User: A phenylalanine on a loop marks this site on the TfoX N-terminal domain-containing protein from Bacteroidota.

The target is: MAYDEELAQRIREYLVEFPELDIVEKKMFRGLTFLVNEKMCIGASGNELMIRFAPLLHEKLCEQNGFRPMIAEGKEYKGYGYINPDYIKTNKQLTNWLDIALQFNKEITSQKKR

My starting minibinder is: MSEADFEEAHRTVARMAAAASVYDAEGYEALGRKLERLAEKADNPDVRSRMRRVHRNYFPPVREAVERGDDDAGSRHLAFAEEFSAALEEEEQ

In silico complex, binder last:
């Protein structure tokens, strides 16, 4: 439908390993969004994985196969991107990307200021 | 609304989340105005009214939170996004 249910289940199965995280799933953006500690963190959009990550990693991740940045109105939003399903076929590939998102979520969840 | 219009509206709402989280007030404003234009394309007048109302009620306070740099700007947008996406889904049916 609007997102790959198998991908969503793979994400759920990994997130079970982090019982301390407050995880809420919401259907939004024509996909499924995983809010972690009340912040957007991971998504399933069509057959792609969406992640929110540390902006300082943006250039490095843009060099990796399967990654594309979020672009809107000619503006590239550093810290947001999508991963092509061909590059998340194994659980190791998937969890490497999920770990990047979870690490940033931990960083911004501990902050009290922008 | 065409299928392409629905795709663009959902995509615009998602991109507004990114703009809010990095406090891009100009981008948030532009995307919000684009979303309003897309809402006007709804064929069902009751749904069009709902989308107008959701936009009118949620967009200005979130835009202001983005402009001020409020810690909860992103969370406020997620509430807007949820309500607006529900209306888009109603129009799609």
């Amino acid at each position: 439908m609007a997102y790959d249910e198998e991908l969503a289940q793979r994400i759920r199965e990994y997130l079970v390993e982090f019982p301390e995280l407050d995880i809420v799933e919401k259907k939004m953006f024509r996909g499924l969004t995983f809010l972690v500690n009340e912040k957007m963190c991971i998504g399933a959009s069509g057959n792609e994985l969406m992640i929110r990550f540390a902006p300082l990693l943006h250039e490095k991740l843009c060099e990796q196969n399967g990654f594309r940045p979020m672009i809107a109105e000619g503006k590239e939003y550093k810290g947001y991107g999508y991963i092509n399903p061909d590059y998340i076929k194994t659980n190791k590939q998937l969890t490497n990307w999920l770990d990047i998102a979870l690490q940033f979520n931990k960083e911004i969840t501990s902050q009290k200021k922008r | 609304m065409s299928e392409a219009d629905f795709e663009e509206a959902h995509r615009t709402v998602a991109r507004m989340a990114a703009a809010a989280s990095v406090y891009d007030a100009e981008g948030y404003e532009a995307l919000g105005r684009k979303l309003e234009r897309l809402a006007e394309k709804a064929d069902n007048p009751d749904v069009r009214s709902r989308m107008r109302r959701v936009h009118r009620n949620y967009f200005p306070p979130v835009r202001e939170a983005v402009e001020r740099g409020d810690d909860d700007a992103g969370s406020r947008h997620l509430a807007f996004a949820e309500e607006f996406s529900a209306a888009l889904e109603e129009e799609e049916q």

How do they meet?

Model: That residue, target Phe29, lies against binder helices 1 and 4. Helix 1 also runs past target Met70, Tyr77 and Tyr80, and the following binder loop reaches target Lys75. All structures and binding effects here are computed, not measured, and may be mistaken.

User: What does S85E do in the binder?

Model: It ranks better and becomes the running best. On helix 4, Ser85 only grazes target Phe29, whereas the longer glutamate rests against it and hydrogen-bonds to its backbone, probably anchoring that loop. Binder Leu78 also gains contact with target Met28 and Phe29.

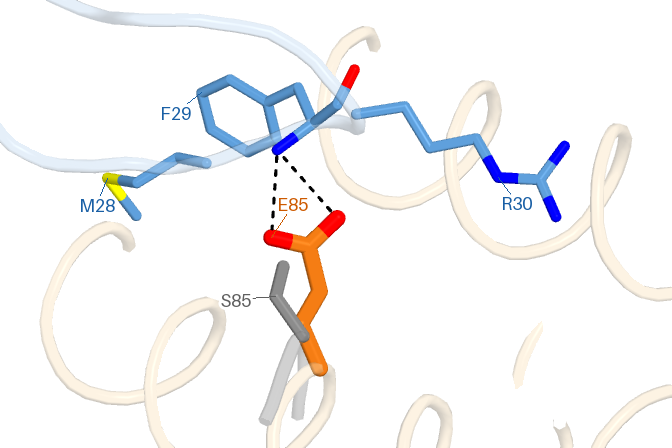
S85E beside target Met28, Phe29 and Arg30, with the old side chain gray, the new one orange and target residues blue. Throughout, dashed lines are the polar contacts of just the one model drawn; only those that persist from model to model count as bonds in the text.

User: And D24H?

Model: This mutant ranks far worse. In the binder's loop, Asp24 forms a salt bridge with target Lys75 and a hydrogen bond with target Tyr77. Histidine lacks the negative charge, which may be why no reliable complex is predicted.

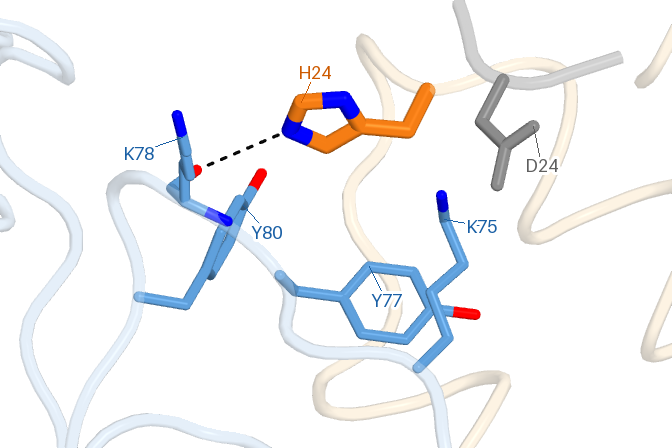
D24H near target Lys75, Tyr77 and Tyr80.

User: How about E7R+R15K?

Model: The pair is expected to reduce affinity. On helix 1, Glu7 brushes target Arg30, while Arg7 makes no lasting contact. Lys15 keeps Arg15's hydrogen bond to the target Ile71 backbone but loses its contact with target Met70. Either edit could be responsible.

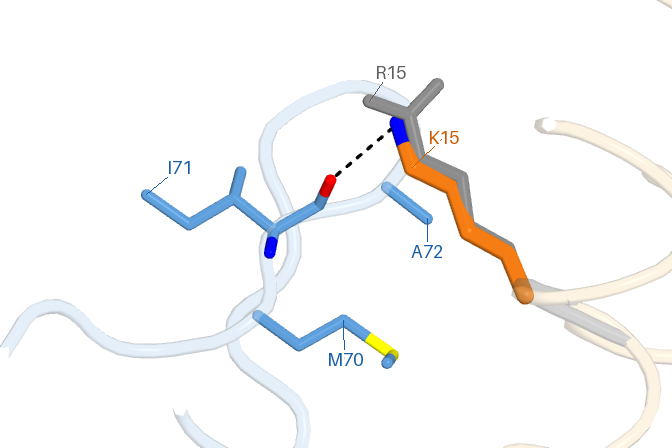
R15K with target Met70, Ile71 and Ala72.

User: What happens with V13I?

Model: The ranking hardly moves, so Val13 stays. Both side chains lean from helix 1 onto target Phe29, and isoleucine's extra carbon finds no new partner.

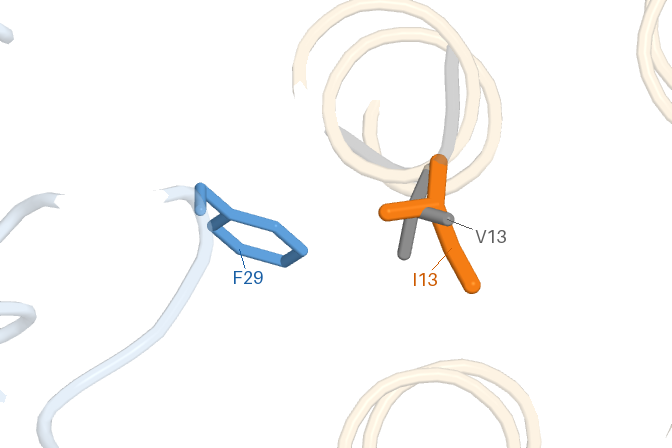
V13I beside target Phe29.

User: How does E85L fare?

Model: By the model, it is far less likely to bind, and its placement is uncertain. Leucine's side chain cannot replace Glu85's hydrogen bond to the target Phe29 backbone, a plausible cause.

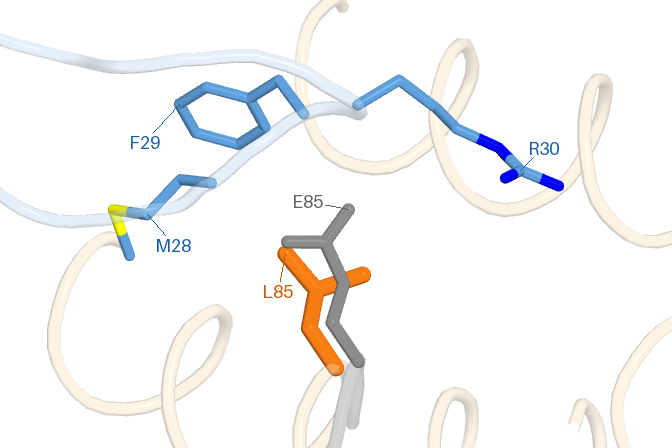
E85L with target Met28, Phe29 and Arg30.

User: And E85I?

Model: It also ranks far worse. Isoleucine sits against target Met28 and Phe29, but the backbone hydrogen bond is gone. Nonpolar contact apparently cannot substitute for it.

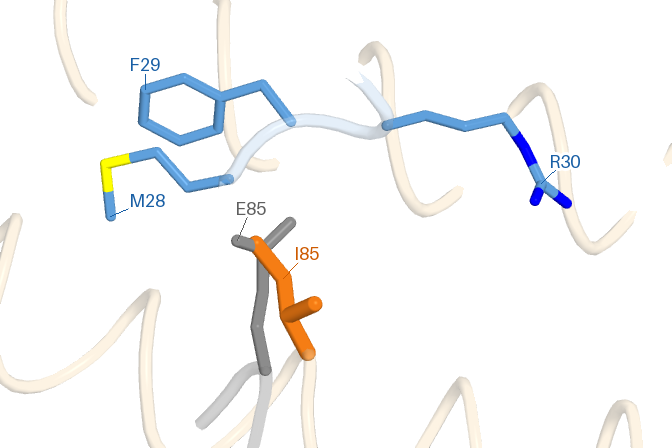
E85I with target Met28, Phe29 and Arg30.

User: What of S21G+E85R?

Model: A large drop in affinity is expected, with no dependable pose. Glycine removes Ser21's hydrogen bond to target Tyr80 and may loosen helix 1. Arginine, unlike Glu85, has no side-chain acceptor for the target backbone. Their effects cannot be separated here.

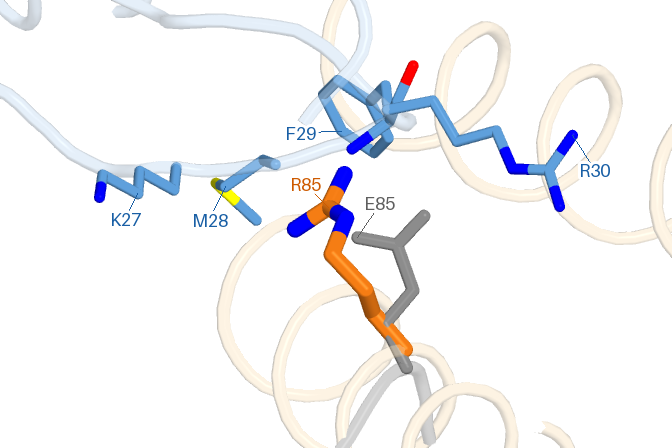
E85R, overlaid on the earlier design's pose, near target Lys27, Phe29 and Arg30.

User: How does E7R+D24F compare?

Model: It ranks far below the running best, and the model cannot place it with confidence. Phenylalanine supplies neither of Asp24's polar links to target Lys75 and Tyr77. That fits the D24H result, although E7R may contribute.

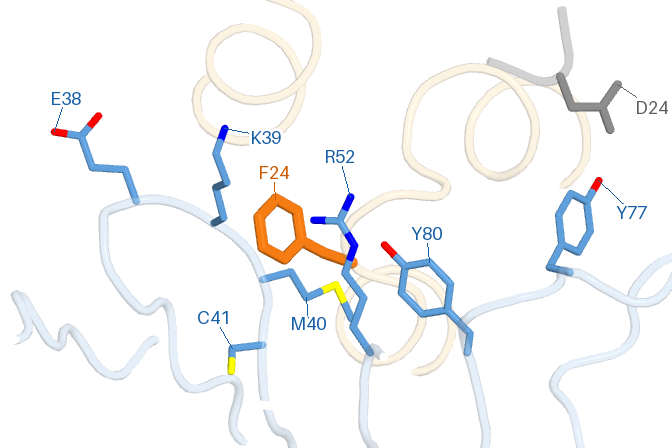
D24F, overlaid on the earlier design's pose, with target Arg52, Tyr77 and Tyr80.

User: What about V13L+A14F?

Model: This mutant is expected to enhance affinity, and both helix 1 edits carry forward. Ala14 touches only target Phe29, while Phe14 also reaches target Met40, Met50, Met70, Tyr80 and Tyr82. Flexible methionines mold well around aromatic rings, so it probably fills a hydrophobic hollow. Leu13 keeps valine's contact with target Phe29, and this pair alone cannot apportion the credit.

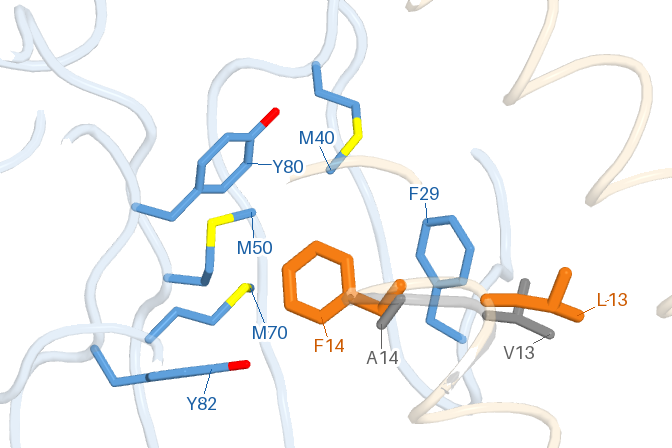
V13L+A14F among target Phe29, Met40, Met50, Met70, Tyr80 and Tyr82.

User: And E7D?

Model: Predicted affinity is essentially unchanged, so Glu7 remains. Aspartate forms a salt bridge with target Arg30, which glutamate only skims. Competition from water may leave that bridge worth little.

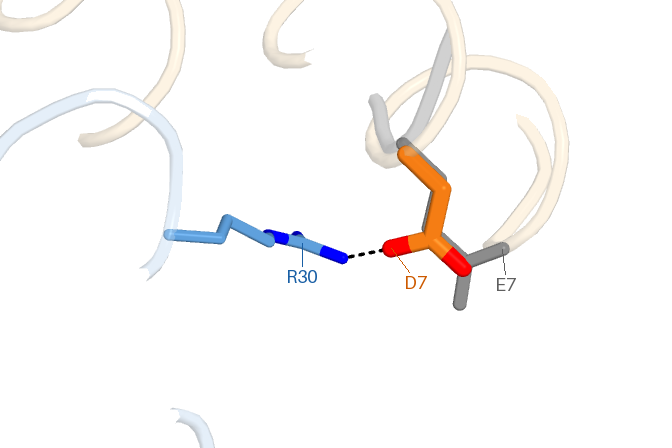
E7D beside target Arg30.

User: What does A18V do?

Model: It ranks better and joins the running best. Like alanine, valine on helix 1 meets target Met70, Tyr77 and Tyr80, and its extra bulk presumably fits them more snugly. Other contacts shift, with binder Phe14 losing target Met40 and Tyr82.

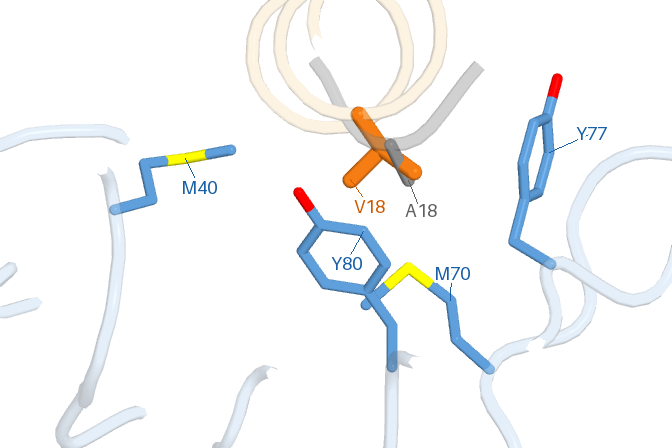
A18V among target Met40, Met70, Tyr77 and Tyr80.

User: How about R15E+G74L?

Model: The model finds this mutant more likely to bind, so both edits are kept. Glu15 stays against target Ala72 but gives up the salt bridge that Arg15 by now makes with target Glu73. On helix 4, Leu74 reaches target Met40, where glycine has no stable contact. Added hydrophobic burial may outweigh the lost bridge, though neither edit is tested alone.

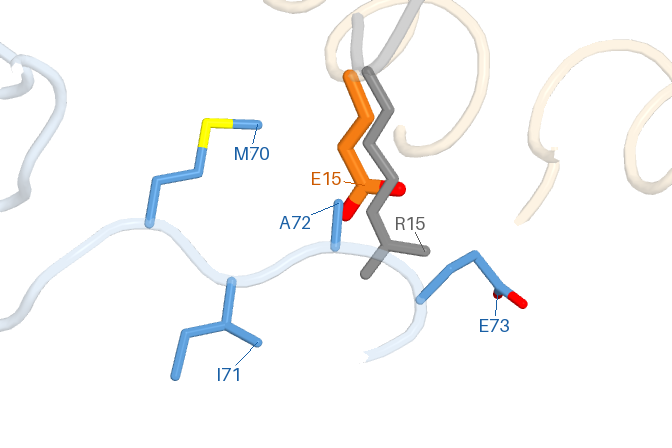
R15E near target Met70, Ile71, Ala72 and Glu73.

User: And L78V+E82G?

Model: It ranks far worse. Binder Leu78 spans target Met28 and Phe29, but the shorter valine reaches only Met28. Glycine loses Glu82's faint contact with that methionine. Both replacements also favor helices less, so helix 4 may suffer along with the packing.

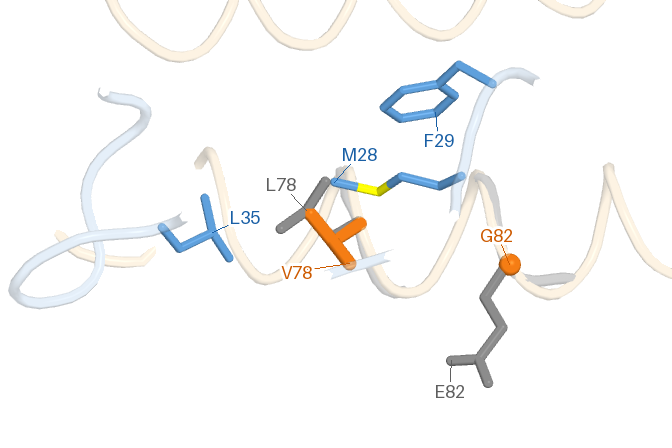
L78V+E82G with target Met28, Phe29 and Leu35.

User: What comes of L31E+E92L?

Model: These edits are expected to reduce affinity. Leu31 on helix 2 rests against target Glu73, so glutamate there brings like charges together. On helix 4, Leu92 forfeits Glu92's salt bridge to target Arg30, although binder Glu7 picks one up. Both changes could cost something.

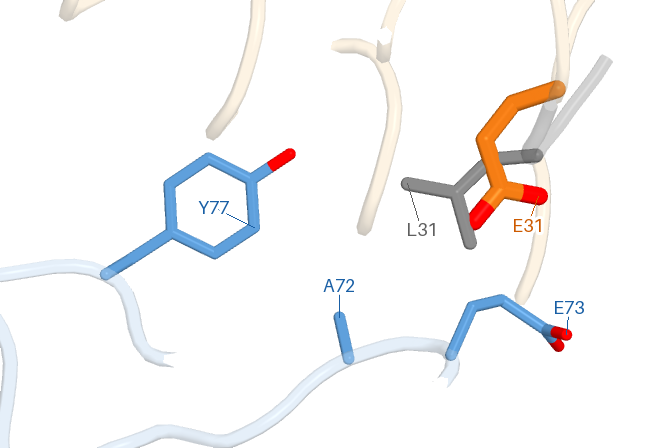
L31E near target Ala72, Glu73 and Tyr77.

User: What about L13V?

Model: Binding becomes less likely, by the model. Leu13 touches target Phe29, but valine no longer does so steadily, and binder Ala17 and Leu78 lose that ring too. This isolates a benefit of leucine in the current design, probably its longer reach.

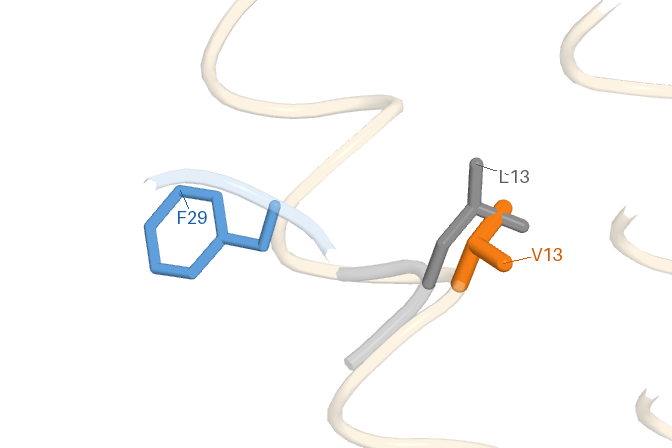
L13V beside target Phe29.

User: And F6I+Y23F?

Model: The mutant ranks about level and is not kept. Position 6 on helix 1 grazes target Arg30 with either side chain, and loop position 23 loses only a marginal contact with target Arg114. Both seem peripheral.

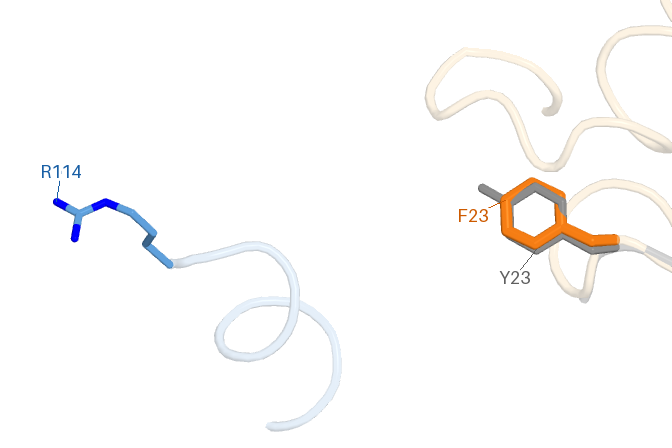
Y23F near target Arg114.

User: How does F14M+D24L fare?

Model: It ranks far worse, with no trustworthy bound arrangement. Methionine replaces the ring lying among target Phe29, Met40, Met50 and Met70, while leucine removes Asp24's salt bridge and hydrogen bond. Losing Asp24 might suffice, so methionine's own effect is unclear.

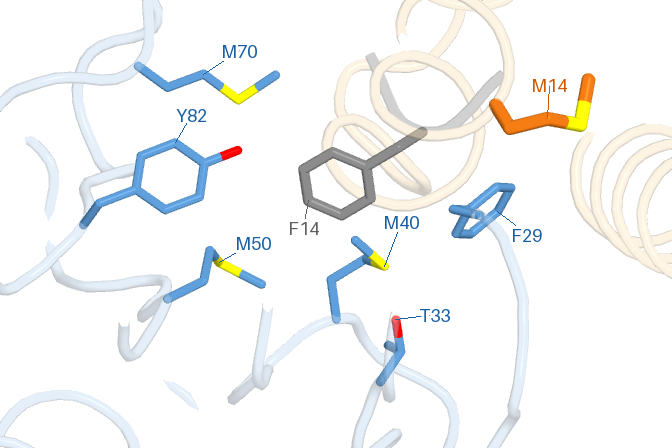
F14M, overlaid on the earlier design's pose, among target Phe29, Met40, Met50 and Met70.

User: Which design is best overall?

Model: The one carrying V13L+A14F+R15E+A18V+G74L+S85E. It ranks far better than the start, and its interface is predicted with confidence.

Its sequence is: MSEADFEEAHRTLFEMAVAASVYDAEGYEALGRKLERLAEKADNPDVRSRMRRVHRNYFPPVREAVERGDDDALSRHLAFAEEFEAALEEEEQ

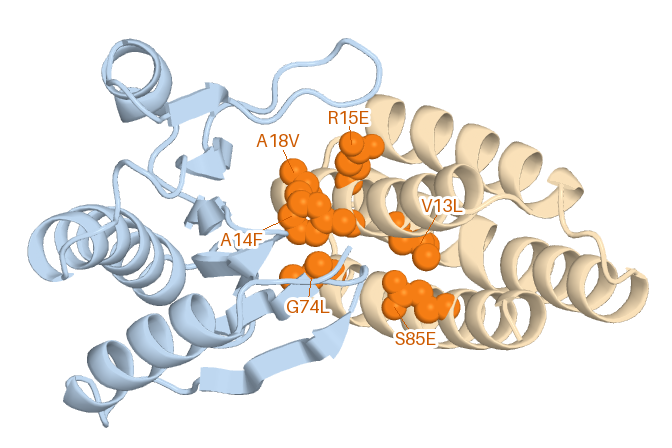
The whole final complex, with the target pale blue, the binder pale orange and side chains that differ from the start as orange spheres.

User: So what does this target want from a binder?

Model: The predictions favor a well-filled hydrophobic center held by two acidic anchors. In the center, binder Leu13, Phe14 and Leu78 surround target Phe29, binder Val18 meets target Met70, Tyr77 and Tyr80, and binder Leu74 covers target Met40. Single edits support Leu13 and Val18, while the evidence for Phe14, Leu74 and Leu78 comes from pairs.

The anchors are binder Asp24, facing target Lys75 and Tyr77, and binder Glu85, hydrogen-bonded to the target Phe29 backbone. The predictions argue against trading either for a nonpolar side chain or shortening the leucines around target Phe29. More tentatively, they disfavor new glycines in the helices and an acid at binder position 31. An extra salt bridge from binder position 7 appears to offer little.